A minibinder for a HigA family antidote protein

The binder covers a surface made of an extended loop near the start of the target chain and the helices beside it, a mix of greasy, polar and charged side chains. The target is a HigA family addiction module antidote protein from a Chloroflexota bacterium, and the sequence may be just one domain of it. All structures and binding effects here are computed, not measured.

Target sequence: MATKQQIETDALIPPGEHLREELEARGLTQKELARRMGRPPQVVSEICRGKREITADIALDLERALETPAYIWMNLESQYQLRLARQRRQLSATG

Starting binder, 92 residues: SEFEEIYKAVKSRNEKELEKLFKKIDKRPASTALYALAQQLLNKINDDKELAEFFFKILERFFKKKKKRSKLQKKLIKALEQIFEKIIEANS

Predicted starting complex, target first:
Amino acid sequence: MATKQQIETDALIPPGEHLREELEARGLTQKELARRMGRPPQVVSEICRGKREITADIALDLERALETPAYIWMNLESQYQLRLARQRRQLSATG
Amino acid sequence: SEFEEIYKAVKSRNEKELEKLFKKIDKRPASTALYALAQQLLNKINDDKELAEFFFKILERFFKKKKKRSKLQKKLIKALEQIFEKIIEANS
């Protein structure tokens, strides 16, 4: 069975930028989001700063806390990591 | 689901329903949701040039109604434009 090809953008946007925008739009602090997620505030701050990946468990916590489906967070993270990996491989190949 | 509602409205070429759905989604404090749903939809219809053109026209019109956009919103709109252009290229 043929799988539909995903079309990617050239933009390299960490999921943390999306999360910061959602917090700002909702008027939520990172501390309050962490409390809703049952996570230390450091986890949220690291995600917002691009220092921590969104795991499946974190995506489920975000879904519970923000009502944005977990698959959206997983898609954002996987696309970002794939783009980073491709960029690294392209730079290594060119020297 | 919101994705299914958008997809149904796009397939039926229902501009009014699409704009209503965009407004409902954008009313929530989650600009990420509208971008993510739009990207998901463009990828679902990435083999249908005419449907992609219809959807992107209405989406672009909706985004232009906003007078102020954040830097992230501008990046997201550019990302959607790139996806759309690649769809057009792939089906030309």

Each candidate is made from the working design, the best so far, and compared with it. Changes are always in the binder.

What does phenylalanine in place of Lys86 do?

Prediction: It is expected to diminish binding, so lysine stays. In the binder's fifth helix, Lys86 lies against target Ile7 and hydrogen-bonds to the backbone of target Glu8. A phenyl ring cannot make that bond, which may explain the loss, but this candidate's pose is too uncertain to read.

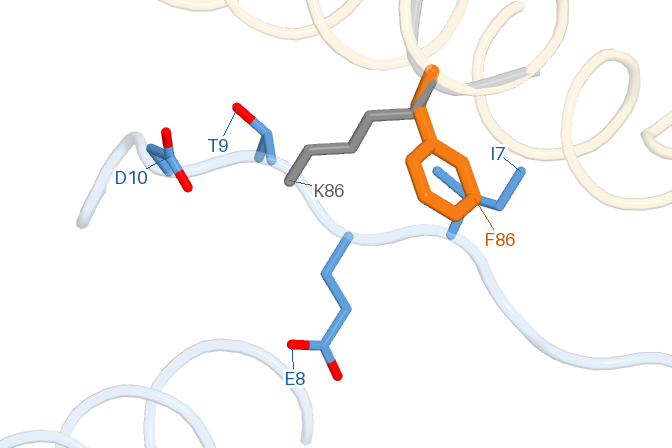
Phenylalanine in place of Lys86, overlaid on the earlier pose by target Ile7, Glu8, Thr9 and Asp10, with the old side chain gray, the new one orange and target residues blue. Each close-up shows one of several predicted models, with close polar atoms joined by dashes; a bond that most other predictions lack is treated as absent in the text.

How does arginine in place of Tyr35 fare?

Prediction: Computed binding is about the same, and tyrosine stays. Tyr35, in the third helix, has no steady partner at this stage, whereas arginine forms a salt bridge with target Glu21. The binder's Gln39 loses its hydrogen bond to target Gln79, perhaps offsetting the gain.

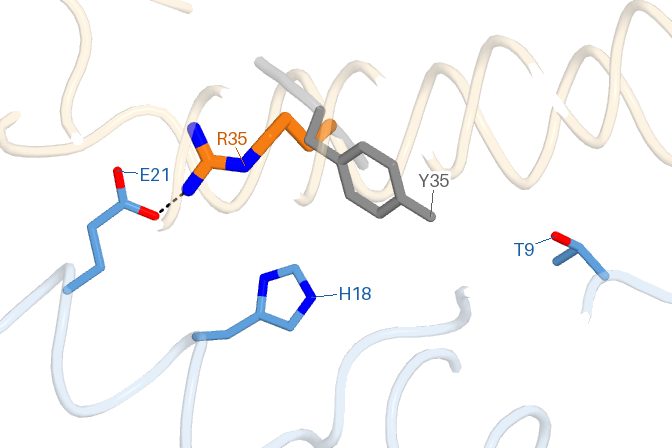
Arginine in place of Tyr35, with target Thr9, His18 and Glu21.

What about alanine in place of Pro29?

Prediction: This candidate greatly outperforms in silico and becomes the working design. Proline, in the loop before the third helix, rests on target Arg26, while alanine only grazes target Glu22, Arg26 and Thr68. The gains lie elsewhere: the binder's Thr32 hydrogen-bonds to target Glu22, its Tyr35 meets target Leu76, and its Ile83 meets target Thr9. Removing proline's rigid ring probably lets the neighboring helix settle better.

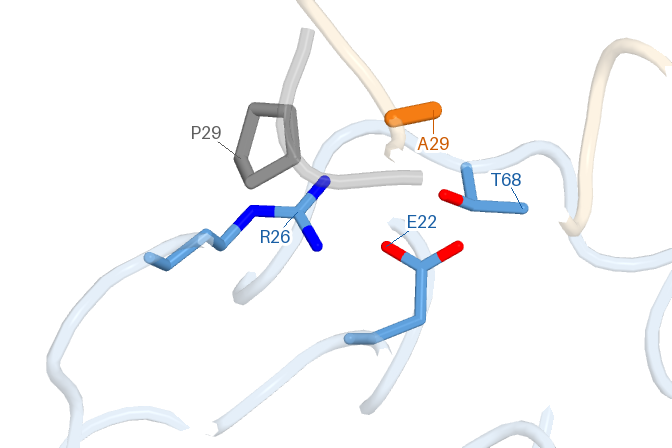
Alanine in place of Pro29, with the binders overlaid beside target Glu22, Arg26 and Thr68.

What happens with phenylalanine in place of Ala33, histidine in place of Asn43 and methionine in place of Ala79?

Prediction: The set is predicted to diminish binding sharply and is dropped. Phenylalanine reaches target Pro69 and Ile72, and methionine trades target Thr9 for Ala11. Histidine, however, loses the third-helix asparagine's packing on target Gln6 and Ile7 and its hydrogen bond to the Ile7 backbone. The binder's Tyr35 and Gln39 also lose contacts. No one change can be singled out.

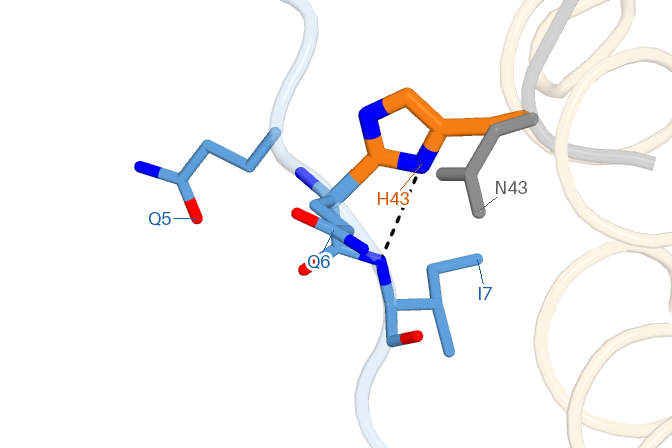
Histidine in place of Asn43, with target Gln5, Gln6 and Ile7.

How does isoleucine in place of Ala30 compare?

Prediction: It underperforms in silico and is not kept. This loop alanine only brushes target Glu21, Glu22 and Ala25. Isoleucine settles against Ala25, but the binder's Lys44 loses its backbone hydrogen bond to target Lys4. A branched, greasy group may suit this acidic neighborhood poorly.

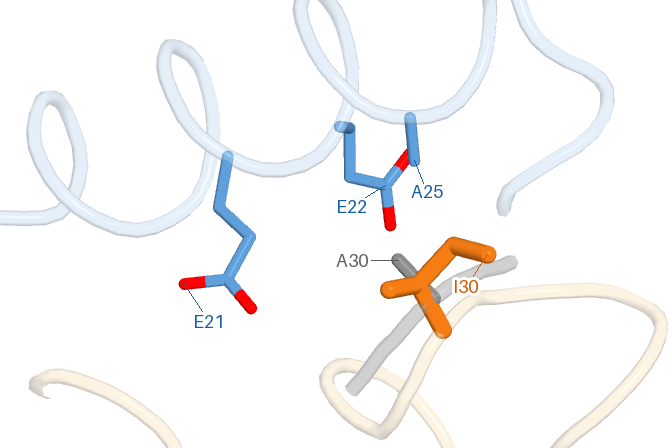
Isoleucine in place of Ala30, with target Glu21, Glu22 and Ala25.

And isoleucine in place of Ala30 together with tyrosine in place of Asn46 and asparagine in place of Leu76?

Prediction: Modelled binding falls steeply, and none is retained. Isoleucine again meets target Ala25. Tyrosine gives up the loop asparagine's packing on target Ile7 and its hydrogen bond to the backbone of target Gln5. In the fifth helix, asparagine scarcely reaches target His18, where leucine rested. Since isoleucine alone costs less, one or both of the others probably add to the loss.

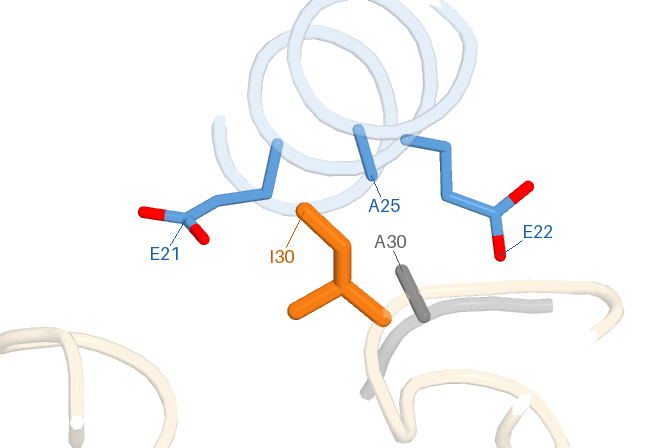
Isoleucine in place of Ala30 in the combined candidate, with target Glu21, Glu22 and Ala25.

What comes of leucine in place of Lys44?

Prediction: A large drop in binding is predicted, so lysine remains. The backbone of this third-helix residue hydrogen-bonds to target Lys4. With leucine that bond disappears and the binder shifts. It finds new contacts with target Glu21, Glu67 and Pro69, but its Thr32 and Tyr35 lose their bond and packing, respectively, with target His18.

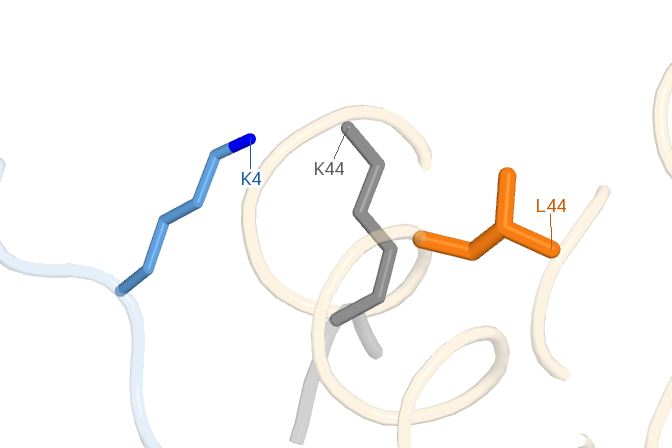
Leucine in place of Lys44, with target Lys4.

What does alanine in place of Lys44 do?

Prediction: Binding is essentially unchanged in the model, and the working design stands. The backbone bond to target Lys4 survives. The lysine side chain therefore seems dispensable, and leucine's trouble probably comes from its own greasy, branched shape.

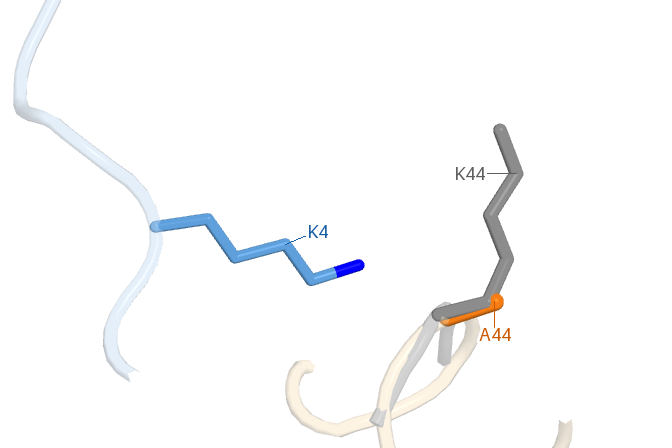
Alanine in place of Lys44, with target Lys4.

How does histidine in place of Tyr35 fare?

Prediction: It is predicted to diminish binding and is set aside. Since the change at binder position 29, Tyr35 sits against target His18 and Leu76. Histidine holds neither, and the binder's Thr32 loses its hydrogen bond to target His18. The smaller ring may lack the reach of tyrosine, or of the arginine tolerated earlier.

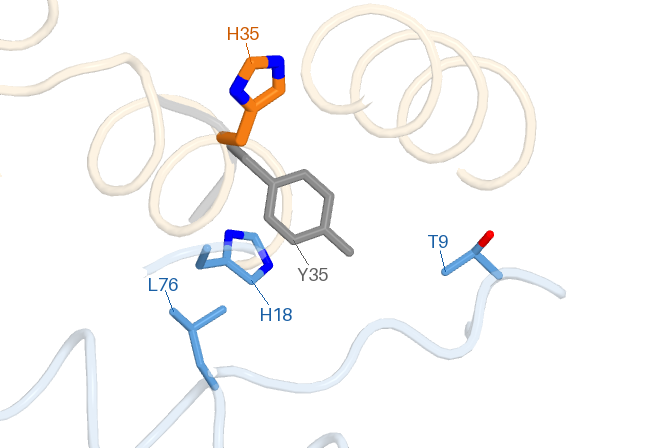
Histidine in place of Tyr35, with target Thr9, His18 and Leu76.

What about valine in place of Ala36?

Prediction: Valine is predicted to boost binding strongly and joins the working design. Alanine, in the third helix, touches target Ile72, while valine also reaches target Asn75 and Leu76. Nearby, the binder's Ala33 now meets target Ile72 and its Leu37 meets target Tyr71. The added methyl groups appear to fill spare room on a largely hydrophobic patch.

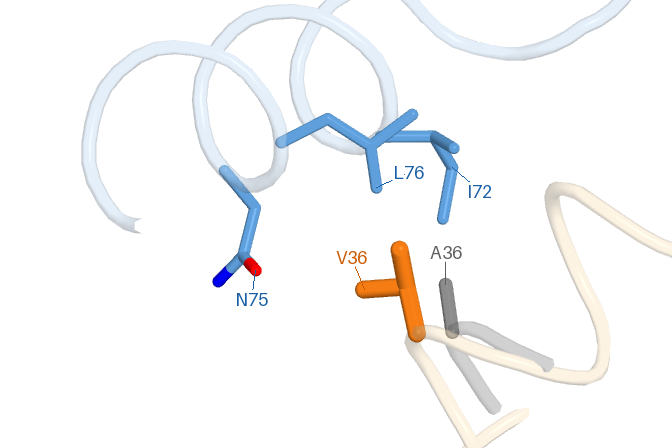
Valine in place of Ala36, with target Ile72, Asn75 and Leu76.

What happens with asparagine in place of Leu37?

Prediction: The candidate underperforms in silico, and leucine is retained. This third-helix leucine lies against target Tyr71, and asparagine swaps that packing for a hydrogen bond to the same residue. A bond that competes with water may be worth less than the greasy contact it replaces.

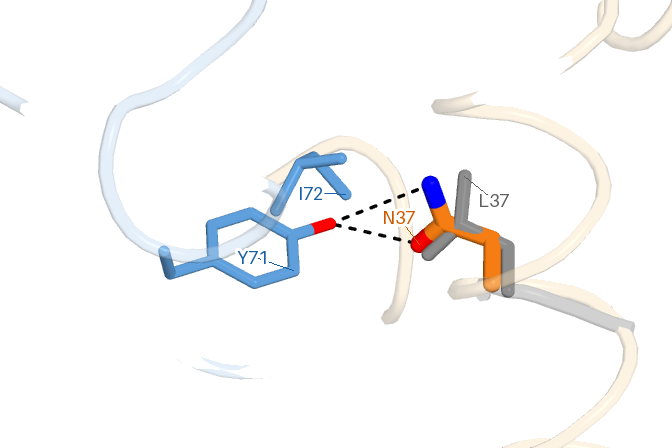
Asparagine in place of Leu37, with target Tyr71 and Ile72.

How do arginine in place of Ala79, glutamate in place of Ile83 and asparagine in place of Lys86 work together?

Prediction: They underperform badly in silico and are discarded. All lie in the fifth helix. Arginine leaves target Thr9, bonds to the backbone of target Ala11 and touches target Ile13, but crowds the like charge of target Arg83. Glutamate loses isoleucine's packing on target Ile7, Glu8 and Thr9. Asparagine keeps none of lysine's contacts, including a salt bridge with target Asp10. The pose shifts, and the changes' separate shares are unknown.

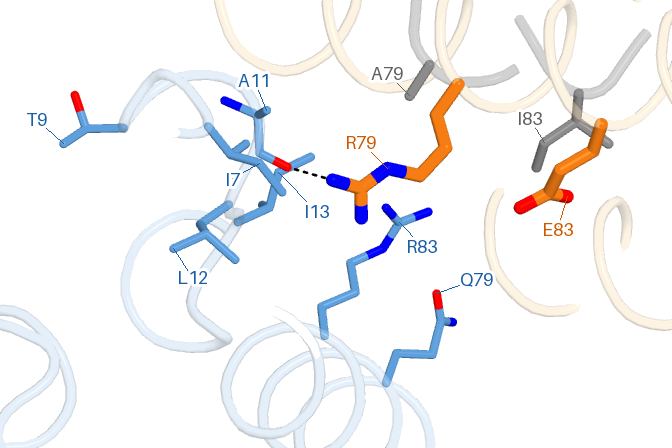
Arginine in place of Ala79 and glutamate in place of Ile83, with target Ile7, Thr9, Ala11, Ile13 and Arg83 among the residues drawn.

What does valine in place of Ala33 do?

Prediction: It makes little computed difference, so alanine stays. Either residue, early in the third helix, touches target Ile72. The binder's Thr32 gains a bond to target His18 but loses contacts with target Glu22 and Trp73, apparently an even trade.

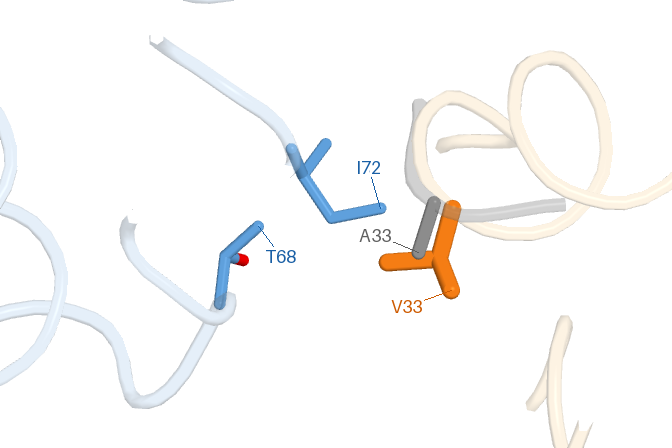
Valine in place of Ala33, with target Thr68 and Ile72.

And histidine in place of Ala33?

Prediction: The candidate is about level in silico and is not adopted. Histidine keeps target Ile72 and extends to target Thr68 and Pro69. The position seems to have room to spare, though the contacts do not explain why filling it brings no benefit.

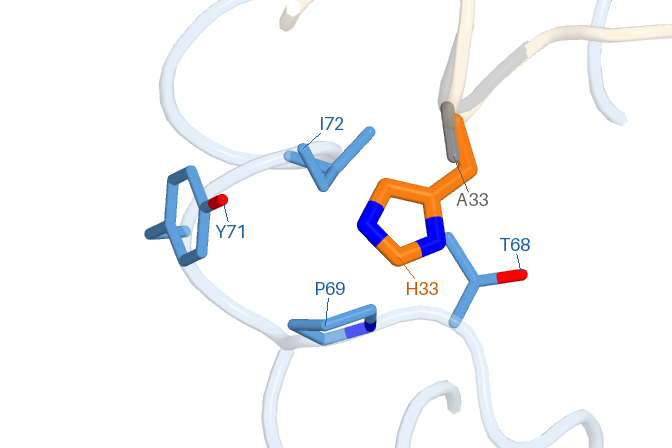
Histidine in place of Ala33, with target Thr68, Pro69, Tyr71 and Ile72.

What comes of lysine in place of Arg28, glutamine in place of Ala30 and alanine in place of Thr32?

Prediction: Together they are predicted to boost binding, and all enter the working design. In the second helix, arginine only skims target Ala25 and Arg26, whereas lysine's backbone bonds to Arg26. Glutamine leaves alanine's partners, target Glu21 and Glu22, to touch target Thr68 and bond to the backbone of target Glu67. Alanine loses threonine's side-chain bond to target Glu22 but keeps the backbone bond and the packing on target His18 and Trp73. The binder's Ala29 and Ser31 add backbone bonds to target Arg26 and Glu22, respectively. The stretch seems to nestle closer, though the credit belongs to the set.

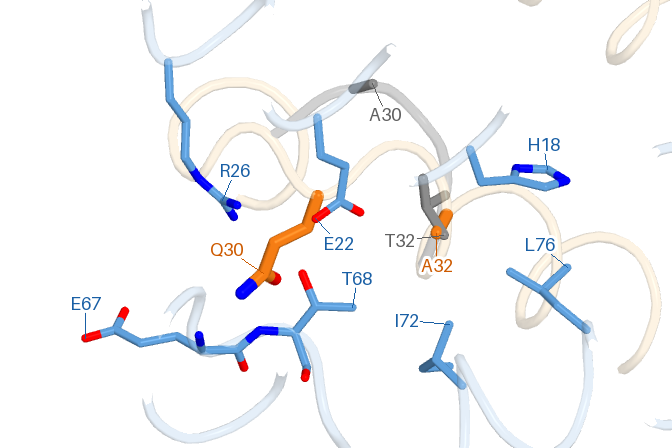
Alanine in place of Thr32 and glutamine in place of Ala30, with target His18, Glu22, Arg26, Glu67, Thr68, Ile72 and Leu76.

How does tyrosine in place of Gln82 compare?

Prediction: Predicted binding holds roughly steady, and glutamine stays. From the fifth helix, glutamine both hydrogen-bonds to and packs against target Thr9 and Asp10. Tyrosine keeps only the packing, and its broad ring may make up for the missing bonds.

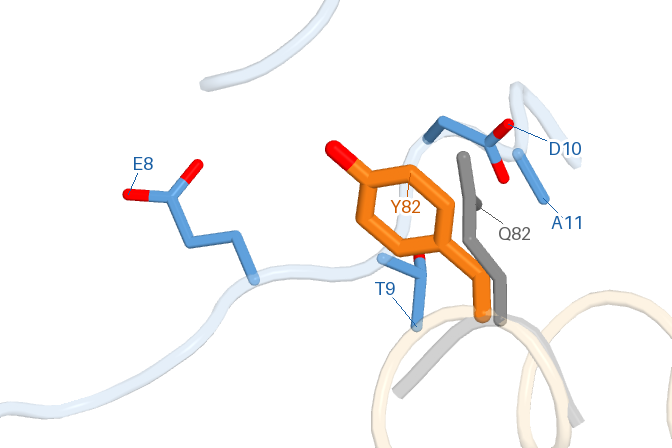
Tyrosine in place of Gln82, with target Glu8, Thr9, Asp10 and Ala11.

What about glutamine in place of Asn46?

Prediction: No real change is computed, and asparagine remains. Both amides lie against target Lys4 and Ile7 and bond to the backbone of target Gln5, so the loop seems to absorb the extra length.

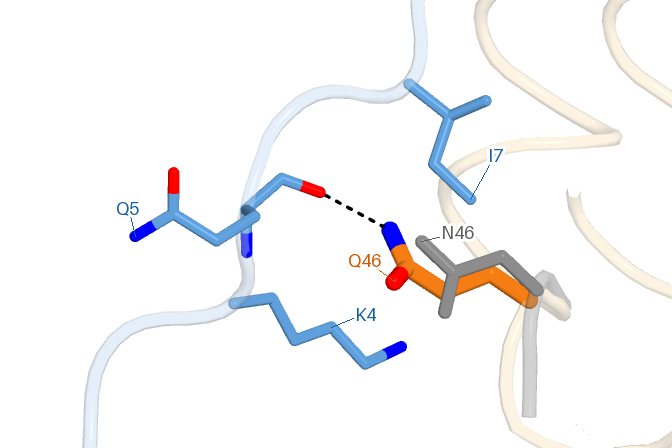
Glutamine in place of Asn46, with target Lys4, Gln5 and Ile7.

The best design overall carries lysine in place of Arg28, alanine in place of Pro29, glutamine in place of Ala30, alanine in place of Thr32 and valine in place of Ala36. It far outperforms the start in silico, with a confidently modelled interface.

Its sequence: SEFEEIYKAVKSRNEKELEKLFKKIDKKAQSAALYVLAQQLLNKINDDKELAEFFFKILERFFKKKKKRSKLQKKLIKALEQIFEKIIEANS

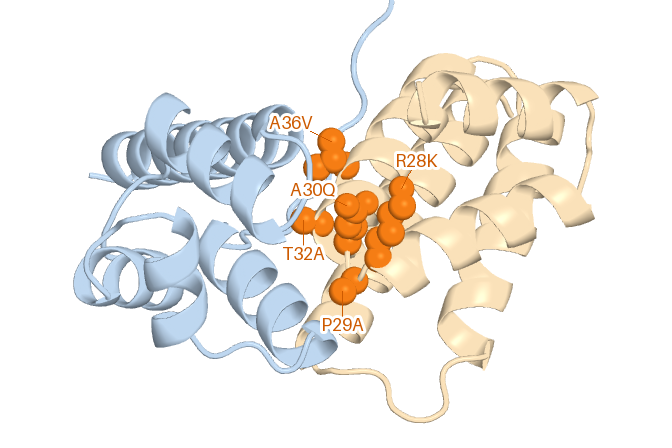
The whole final complex, target pale blue and binder pale orange, with side chains that differ from the start as orange spheres.

What does this target want from a binder?

On the target's helices, the predictions favor valine at binder position 36 against target Ile72, Asn75 and Leu76, with tyrosine at 35 and leucine at 37 beside it. They favor alanine over proline at 29, and the combination of Lys28, Gln30 and Ala32 in a binder stretch whose backbone bonds to target Glu22 and Arg26. The binder's Leu72 and Leu76 cover target His18.

Along the target's extended loop, they favor amides at binder positions 43 and 46 that bond to its backbone, isoleucine at 83 and 87 against target Ile7, and lysine at 86. Support for positions 43 and 83 comes from contacts and combined changes, and for 72, 76 and 87 mainly from contacts. Binder positions 33 and 82 tolerate some variety.

The predictions argue against isoleucine at binder position 30, histidine at 35, asparagine at 37, leucine at 44 and phenylalanine at 86. They also discourage combined changes that strip away the binder's hold on the loop around target Ile7.